# Editing a minibinder against B9 domain-containing protein 2

The target, B9 domain-containing protein 2: MAELHVIGQLVGASGFPQRRLFCKWGLHAGSAWKLLEGLREGQTQVDDPQAGDVAYWCHPIDVHYATKGLQGWPKLHLEVWHQDSLGRSELLGYGFCHVPSTPGCHALTCVTWRPRGTWGERLRRFW

The starting binder, 64 residues long: QDWLSENDDDDDDPSVRVTLAIALFDDDGDDDDRDEYYEKLKELKKWAWQMFQDKLDKKLRRRQ

Folding the sequences together gives this model.
Amino acid sequence: MAELHVIGQLVGASGFPQRRLFCKWGLHAGSAWKLLEGLREGQTQVDDPQAGDVAYWCHPIDVHYATKGLQGWPKLHLEVWHQDSLGRSELLGYGFCHVPSTPGCHALTCVTWRPRGTWGERLRRFW
Amino acid sequence: QDWLSENDDDDDDPSVRVTLAIALFDDDGDDDDRDEYYEKLKELKKWAWQMFQDKLDKKLRRRQ
Repeated sequence: MAELHVIGQLVGASGFPQRRLFCKWGLHAGSAWKLLEGLREGQTQVDDPQAGDVAYWCHPIDVHYATKGLQGWPKLHLEVWHQDSLGRSELLGYGFCHVPSTPGCHALTCVTWRPRGTWGERLRRFW
Repeated sequence: QDWLSENDDDDDDPSVRVTLAIALFDDDGDDDDRDEYYEKLKELKKWAWQMFQDKLDKKLRRRQ
């Protein structure tokens, strides 16, 4: 029997041209993993920086799992959203990061993507 | 087009930055080992909380 603590934060996002960003997140683990304490999902507040394309959320993650084995190790699922002035939300991208298996402190950059080629359409305009 | 001087983008795909501290305890039934683990974990949580507060304070100061 083993116990895992995952403690940290969603710091923010970079490289999105839209403003007023928020992130929905979730930890997804295999059936051998039992959540003993904490929230395995949540949503950040909207951040609307005055300059630049960098959002800061500083949203905490603090979970405690028990498991009988290491199969199905937790993965972090991320969705970055834009909220307009009318309160409507638009999904901008998806991301997945494996939670590191090495004890210690880690800084991660979770690349996001869209299946319908939102960034590809911008590149095609130059052709 | 000369894109190298001004339009040479270091900008990769959009991303989310995350910091995670990972602690793993393999329970062998020794209560002293368990107590020691949780004392070390308490210090790790204190460190993580201080990192959150430092970043939040910097964000608030930029808005003032």

In the starting model, a long binder strand lay between two target segments, Met1 to Ser14 and Gly104 to Thr112, with backbone hydrogen bonds to both. A binder helix crossed the target's His5, Ile7 and Pro60. All structures and binding effects described here were inferred by computation, not observed.

Each round applied a few binder edits to the working design, meaning the best so far, and was judged against it.

## Along the binder strand

Round 1 combined Ser15→Pro and Leu20→Thr, and predicted affinity fell sharply. The variant had no reliable pose, so any explanation is tentative. Ser15 had paired with the target's Ser14, and proline lacks the amide hydrogen that strand pairing can need. Leu20 had rested on the target's Val6, Val99 and Leu108, a greasy patch that small, polar threonine might fill poorly.

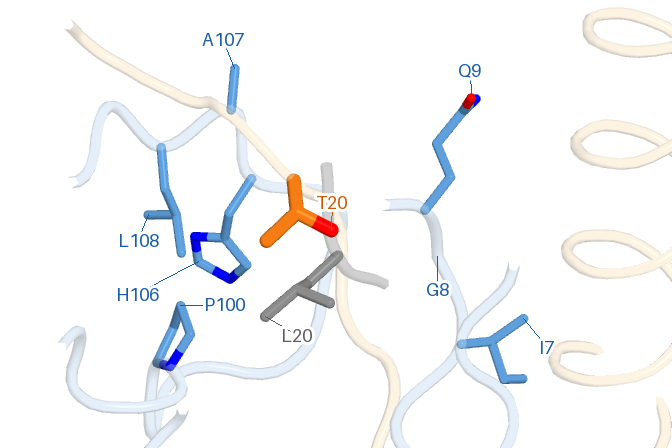
Leu20→Thr, with the variant laid onto the earlier pose, near target Pro100, His106 and Leu108 (old side chain gray, new orange, target blue). Dashes in these pictures mark polar contacts in a single prediction; some don't hold up in repeat predictions, and the text doesn't count them.

In round 2, Ile22→Leu with Leu24→Gln was computed to be unfavorable. Ile22 had nestled among the target's Val6, Pro100, Thr102 and Pro103, while Leu24 had touched its Leu4. The new placement was uncertain, but altered branching or added polarity could have disturbed those contacts.

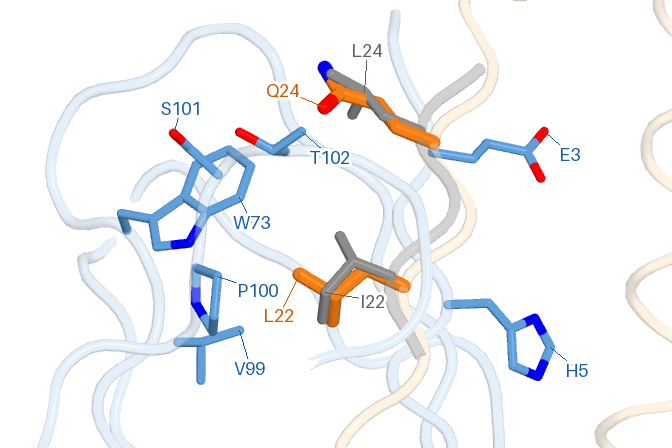
Ile22→Leu and Leu24→Gln near target Trp73, Pro100 and Thr102.

Round 3, Ile22→His with Tyr37→His, was expected to hurt. Again the model could not place the binder with confidence. Histidine may have been too polar for Ile22's pocket, or a poor substitute for Tyr37 against the target's His5. The starting binder remained the working design.

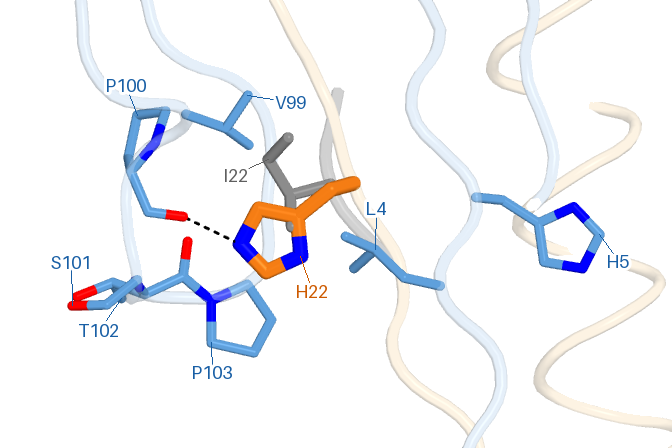
Ile22→His near target Leu4, Pro100 and Pro103.

Round 4 brought Arg17→Lys, Val18→Leu and Ala21→Gly, and predicted affinity rose greatly. Lys17 gave up arginine's hydrogen bond to the target's Ser14 and leaned on its Thr109. Leu18 kept valine's contacts with the target's Leu10 and Leu76 and added Leu108, plausibly filling that hydrophobic space better. Gly21 stayed paired with the target's Ile7, which the binder's Ala48 now touched, perhaps because the helix could approach more closely. The edits shared the credit, and all were carried forward.

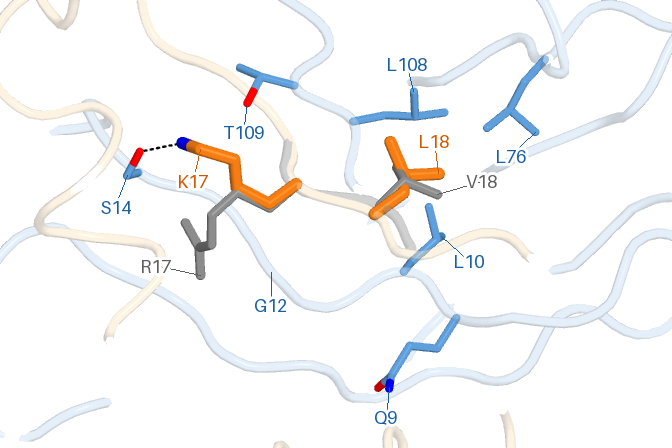
Arg17→Lys and Val18→Leu near target Leu10, Leu76, Leu108 and Thr109.

Asn7→Tyr and Gly21→Asn, in round 5, were computed to be strongly unfavorable. Binder position 7 had no lasting contact either way. Asn21 added a hydrogen bond to the target's Ile7 backbone and touched its Cys105, but the binder's Ala48 and Trp47 lost hold of those same residues. A side chain here may have crowded the helix.

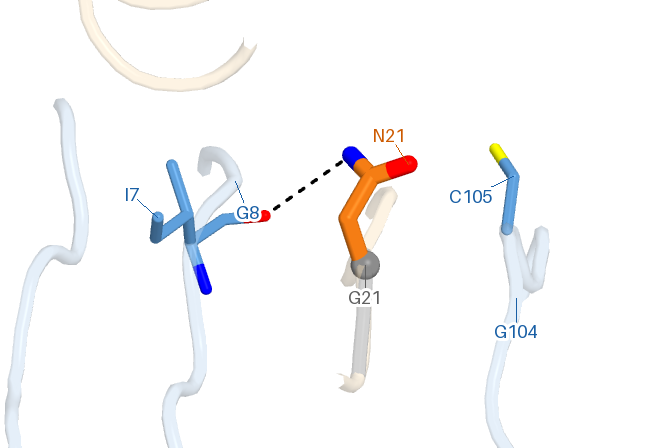
Gly21→Asn near target Ile7 and Cys105.

## The helix and the strand beside it

In round 6, Asp27→Glu and Lys59→His were expected to reduce affinity greatly. Glu27 stayed paired with the target's Met1 and added some packing. Lys59 had lain along the target's Tyr56 and Cys58 and hydrogen-bonded to the Tyr56 backbone, whereas the shorter histidine only grazed its Asp47. The salt bridge from binder Arg34 to target Glu3 also vanished, so both ends of the helix may have loosened.

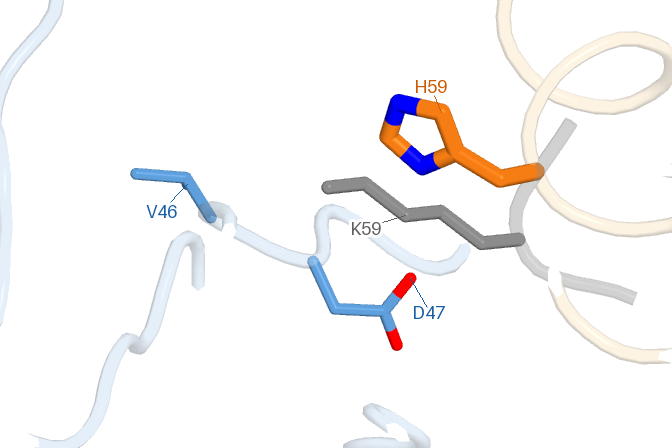
Lys59→His, with the old binder laid onto the new pose, near target Val46 and Asp47.

Round 7 paired Asn7→Thr with Arg62→Leu and was expected to help. Thr7 stayed clear of the target. Leu62 rested on the target's Tyr56 as arginine had, and its compact, nonpolar side chain may have suited the ring better. Nearby, the binder's Lys58 gained contact with that tyrosine, and its Arg63 with the target's Pro49. Both edits joined the working design.

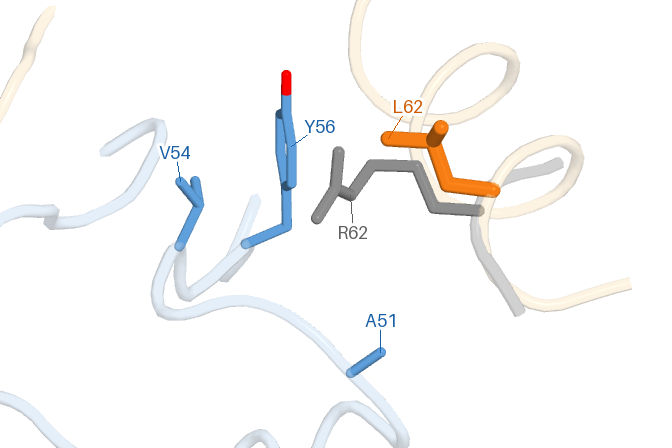
Arg62→Leu near target Val54 and Tyr56.

With Ser15→Ala, Thr19→Leu and Ala48→Met in round 8, predicted affinity fell steeply. Ala15 preserved the backbone pairing. Leu19 added packing on the target's Gln9, Val11 and Ala107, and Met48 reached beyond its Ile7 to Gly8. However, the binder's Met51 and Lys55 both let go of the target's Gln9, suggesting that the extra bulk displaced the helix.

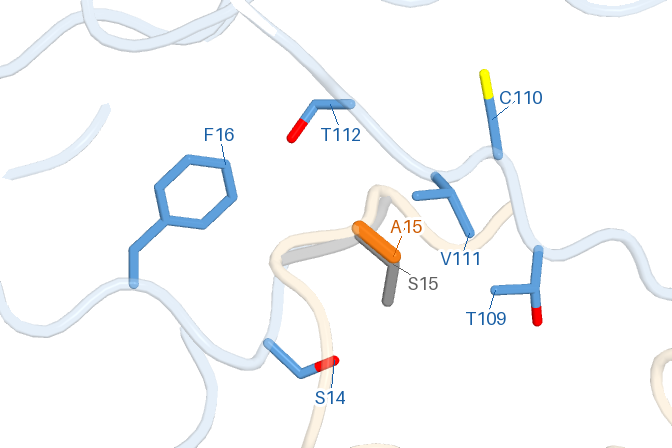
Ser15→Ala near target Ser14, Phe16 and Thr112.

Round 9 tried Leu20→Met, Leu41→Met and Phe52→Ala, a set computed to be highly unfavorable. Met20 extended its reach to the target's Leu76, Val99 and Pro100, and Met41 stayed on its His5. Ala52 lost phenylalanine's contact with the target's Cys58, while the binder's Lys58 and Leu62 left Tyr56. Removing the large ring may have cost the helix a support.

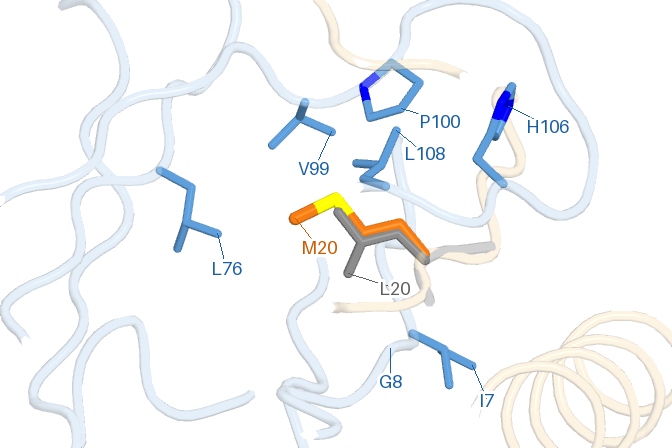
Leu20→Met near target Leu76, Val99, Pro100 and Leu108.

## The pockets along the strand

Gln1→Phe, Leu18→Met and Leu41→Arg made up round 10 and were expected to hurt badly. Binder position 1 stayed off the target. Met18 kept leucine's contacts and added the target's Cys97. Arg41 replaced packing on the target's His5 with a hydrogen bond, and the binder's Tyr37 lost its packing there too. That histidine may prefer nonpolar cover, though the flexible methionine could also have contributed.

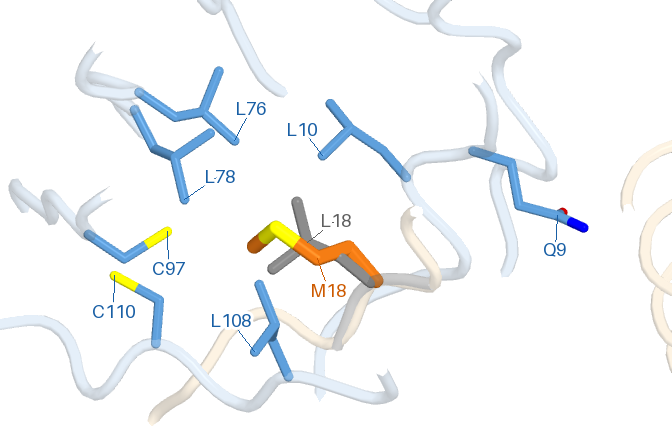
Leu18→Met near target Leu10, Leu76, Cys97 and Leu108.

In round 11, Leu24→Phe with Lys58→Arg sent predicted affinity far down. Phe24 retained the target's Leu4 and Trp73 and spread onto its Ala2, Glu3 and Leu70. Arg58 only brushed the target's Tyr56, on which lysine had packed. Crowding by the ring or weaker cover of the tyrosine were both possible, and the contacts did not settle which.

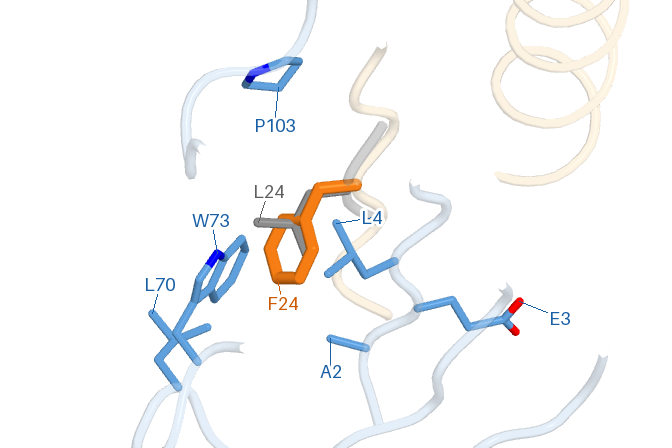
Leu24→Phe near target Leu4, Leu70 and Trp73.

Round 12 introduced Ile22→Gln, Leu24→Ile and Arg63→Ser, which were expected to reduce affinity substantially. Gln22 hydrogen-bonded to the target's backbone at Pro100 and Ser101 but gave up packing on Val6 and Pro100. Ile24 kept leucine's partners. Ser63 lost arginine's salt bridge to the target's Asp47 and its contact with Pro49. The new hydrogen bonds apparently could not offset what was lost.

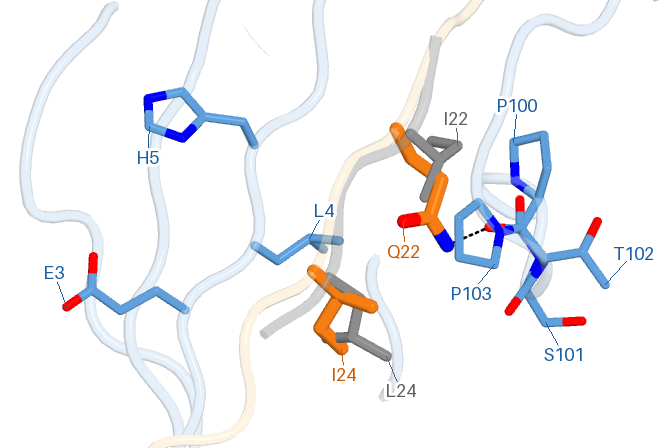
Ile22→Gln and Leu24→Ile near target Leu4, Pro100 and Ser101.

## The middle of the helix and the start of the strand

Round 13, Lys40→Tyr with Phe52→Met, was computed to be favorable. Where Lys40 had no lasting contact, tyrosine hydrogen-bonded to the backbone of the target's Gly104. Met52 kept the target's Cys58 and added its Gln9 and Pro60, perhaps because a long, flexible side chain followed that surface better than a ring. Either edit could have mattered, and both were kept.

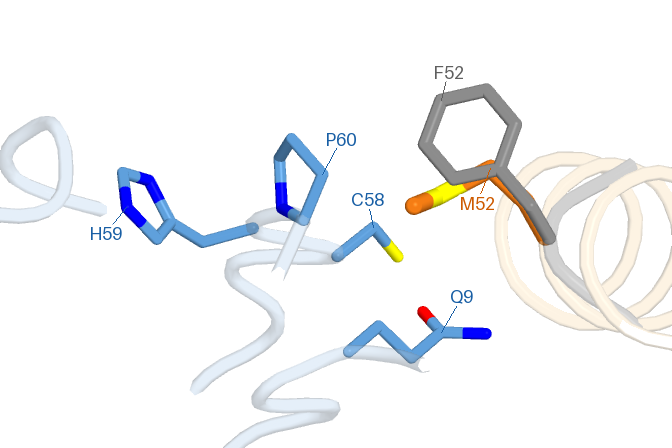
Phe52→Met near target Gln9, Cys58 and Pro60.

Round 14 combined Pro14→Ala, Ser15→Ala and Ile22→Val, leaving predicted affinity about level. Both alanines kept their backbone hydrogen bonds, though Ala14 lost the target's Gly15. Val22 gave up the target's Val6 and Thr102 but held Pro100, Pro103 and His106. A smaller β-branched side chain thus seemed tolerable there. The working design stayed as it was.

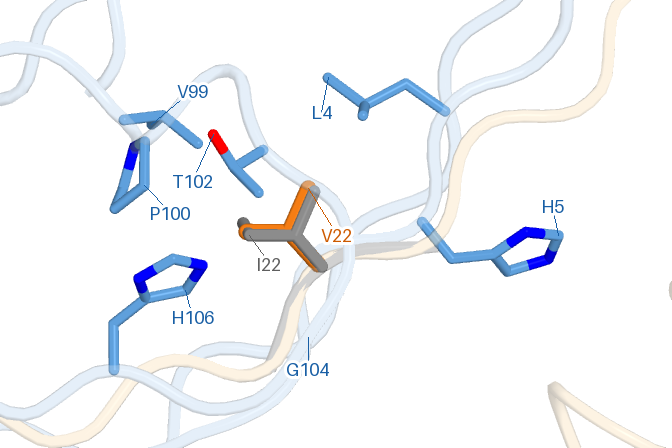
Ile22→Val near target Pro100, Thr102 and His106.

Pro14→Ala with Lys17→His, in round 15, was computed to be roughly neutral. Ala14 kept proline's contacts. His17 retained the hydrogen bond to the target's Thr109, added one to Ser14 and touched Ala13, while the binder's Val16 lost the target's Trp57. These changes may have balanced, and neither edit was adopted.

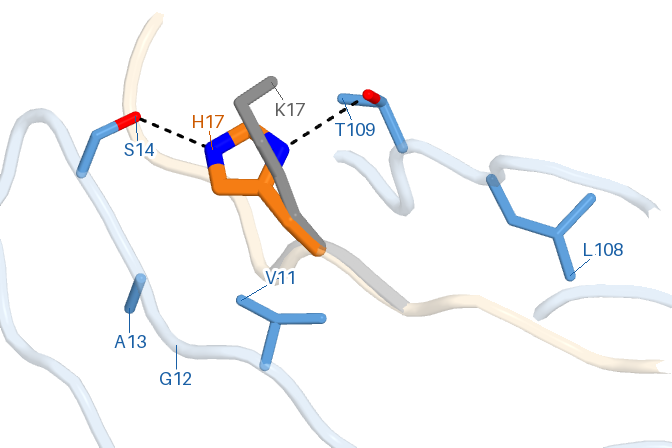
Lys17→His near target Ala13, Ser14 and Thr109.

In round 16, Lys17→His with Ala48→Met was expected to hurt. His17 behaved as before. Met48 reached from the target's Ile7 to Cys105, and the binder's Met51 and Lys55 again left the target's Gln9. Since the histidine had just appeared harmless, methionine was the likelier cause.

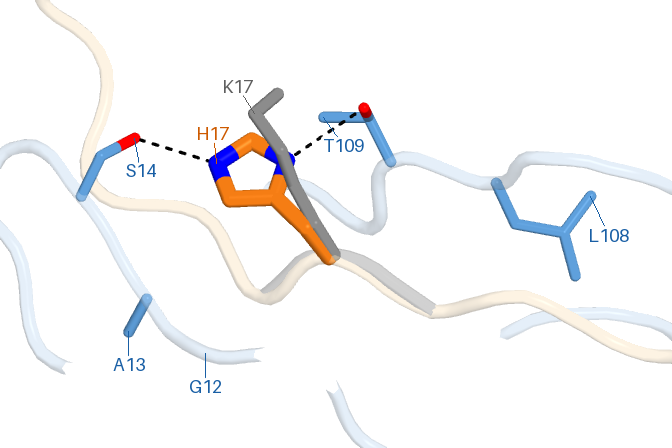
Lys17→His near target Gly12, Ser14 and Thr109.

Round 17 joined Ala48→Met to Leu62→Arg, and predicted affinity dropped a long way. Arg62 still lay on the target's Tyr56 but reversed part of round 7. Met48 touched the target's Ile7 and Gly8, and the binder's Met52 lost Cys58. As in every variant carrying Met48, binder Met51 and Lys55 lost the target's Gln9, strengthening the inference that position 48 had little room.

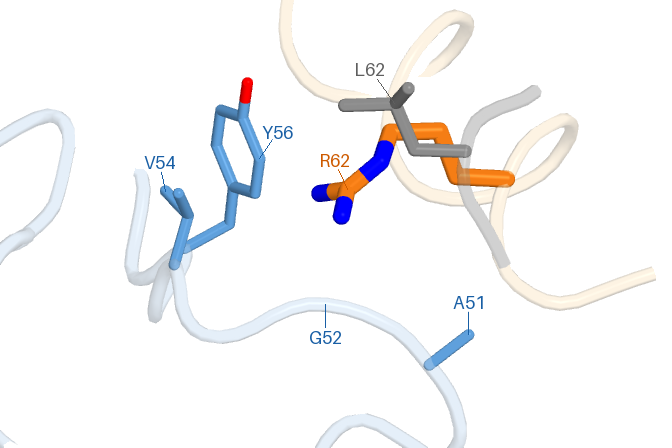
Leu62→Arg near target Val54 and Tyr56.

For round 18, Lys17→His and Lys55→Val were expected to make little difference. His17 repeated its earlier contacts. Val55 kept the target's Val11 and exchanged Gln9 for Tyr56 and Cys58, apparently an even trade. The edits were not retained.

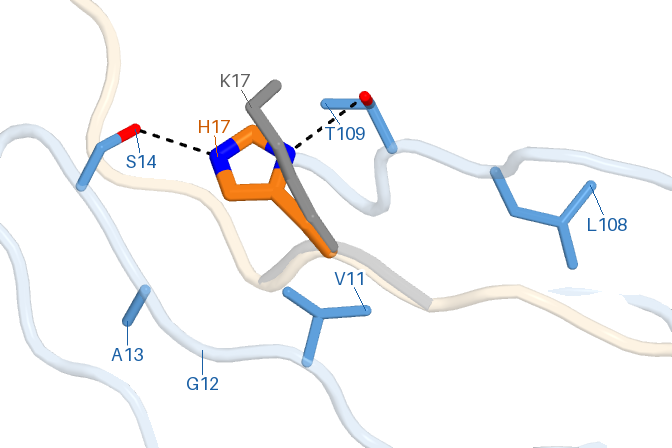
Lys17→His near target Val11, Ala13, Ser14 and Thr109.

## The interface as a whole

The best design came from round 13. It carried Asn7→Thr, Arg17→Lys, Val18→Leu, Ala21→Gly, Lys40→Tyr, Phe52→Met and Arg62→Leu. Its interface was modelled confidently, and its predicted affinity was far above that of the start.

The final sequence: QDWLSETDDDDDDPSVKLTLGIALFDDDGDDDDRDEYYEYLKELKKWAWQMMQDKLDKKLRLRQ

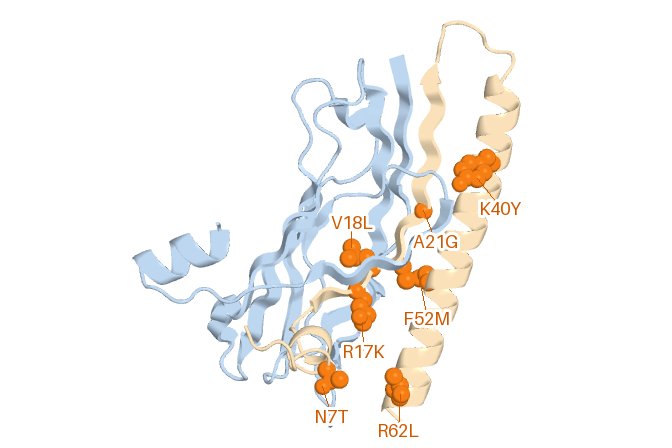
The final complex, with the target pale blue, the binder pale orange and the side chains that differ from the start as orange spheres.

Because edits always came in groups, the preferences at single positions remain inferences. The predictions favored a binder strand paired on both edges, with aliphatic side chains at alternate positions: Val16, Leu18, Leu20, isoleucine or valine at 22, and Leu24. These covered a hydrophobic track including the target's Leu4, Val6, Leu10, Leu76 and Leu108. Binder positions 14 and 15 tolerated alanine, and 17 accepted lysine or histidine.

Around the target's Ile7, the predictions favored small binder residues, Gly21 and Ala48. Along the helix they favored Tyr37 and Leu41 on the target's His5, Tyr40 reaching its Gly104, Met52 over its Cys58 and Pro60, and Leu62 on its Tyr56. Long, basic Lys59 and Arg63 complemented the target's Asp47.

The predictions argued against proline in the paired strand, polar side chains in its hydrophobic pockets, added bulk at binder positions 21 and 48, and shortening 52, 59 or 63. Extra contacts at an edited residue were a poor guide, especially when the helix lost contacts elsewhere.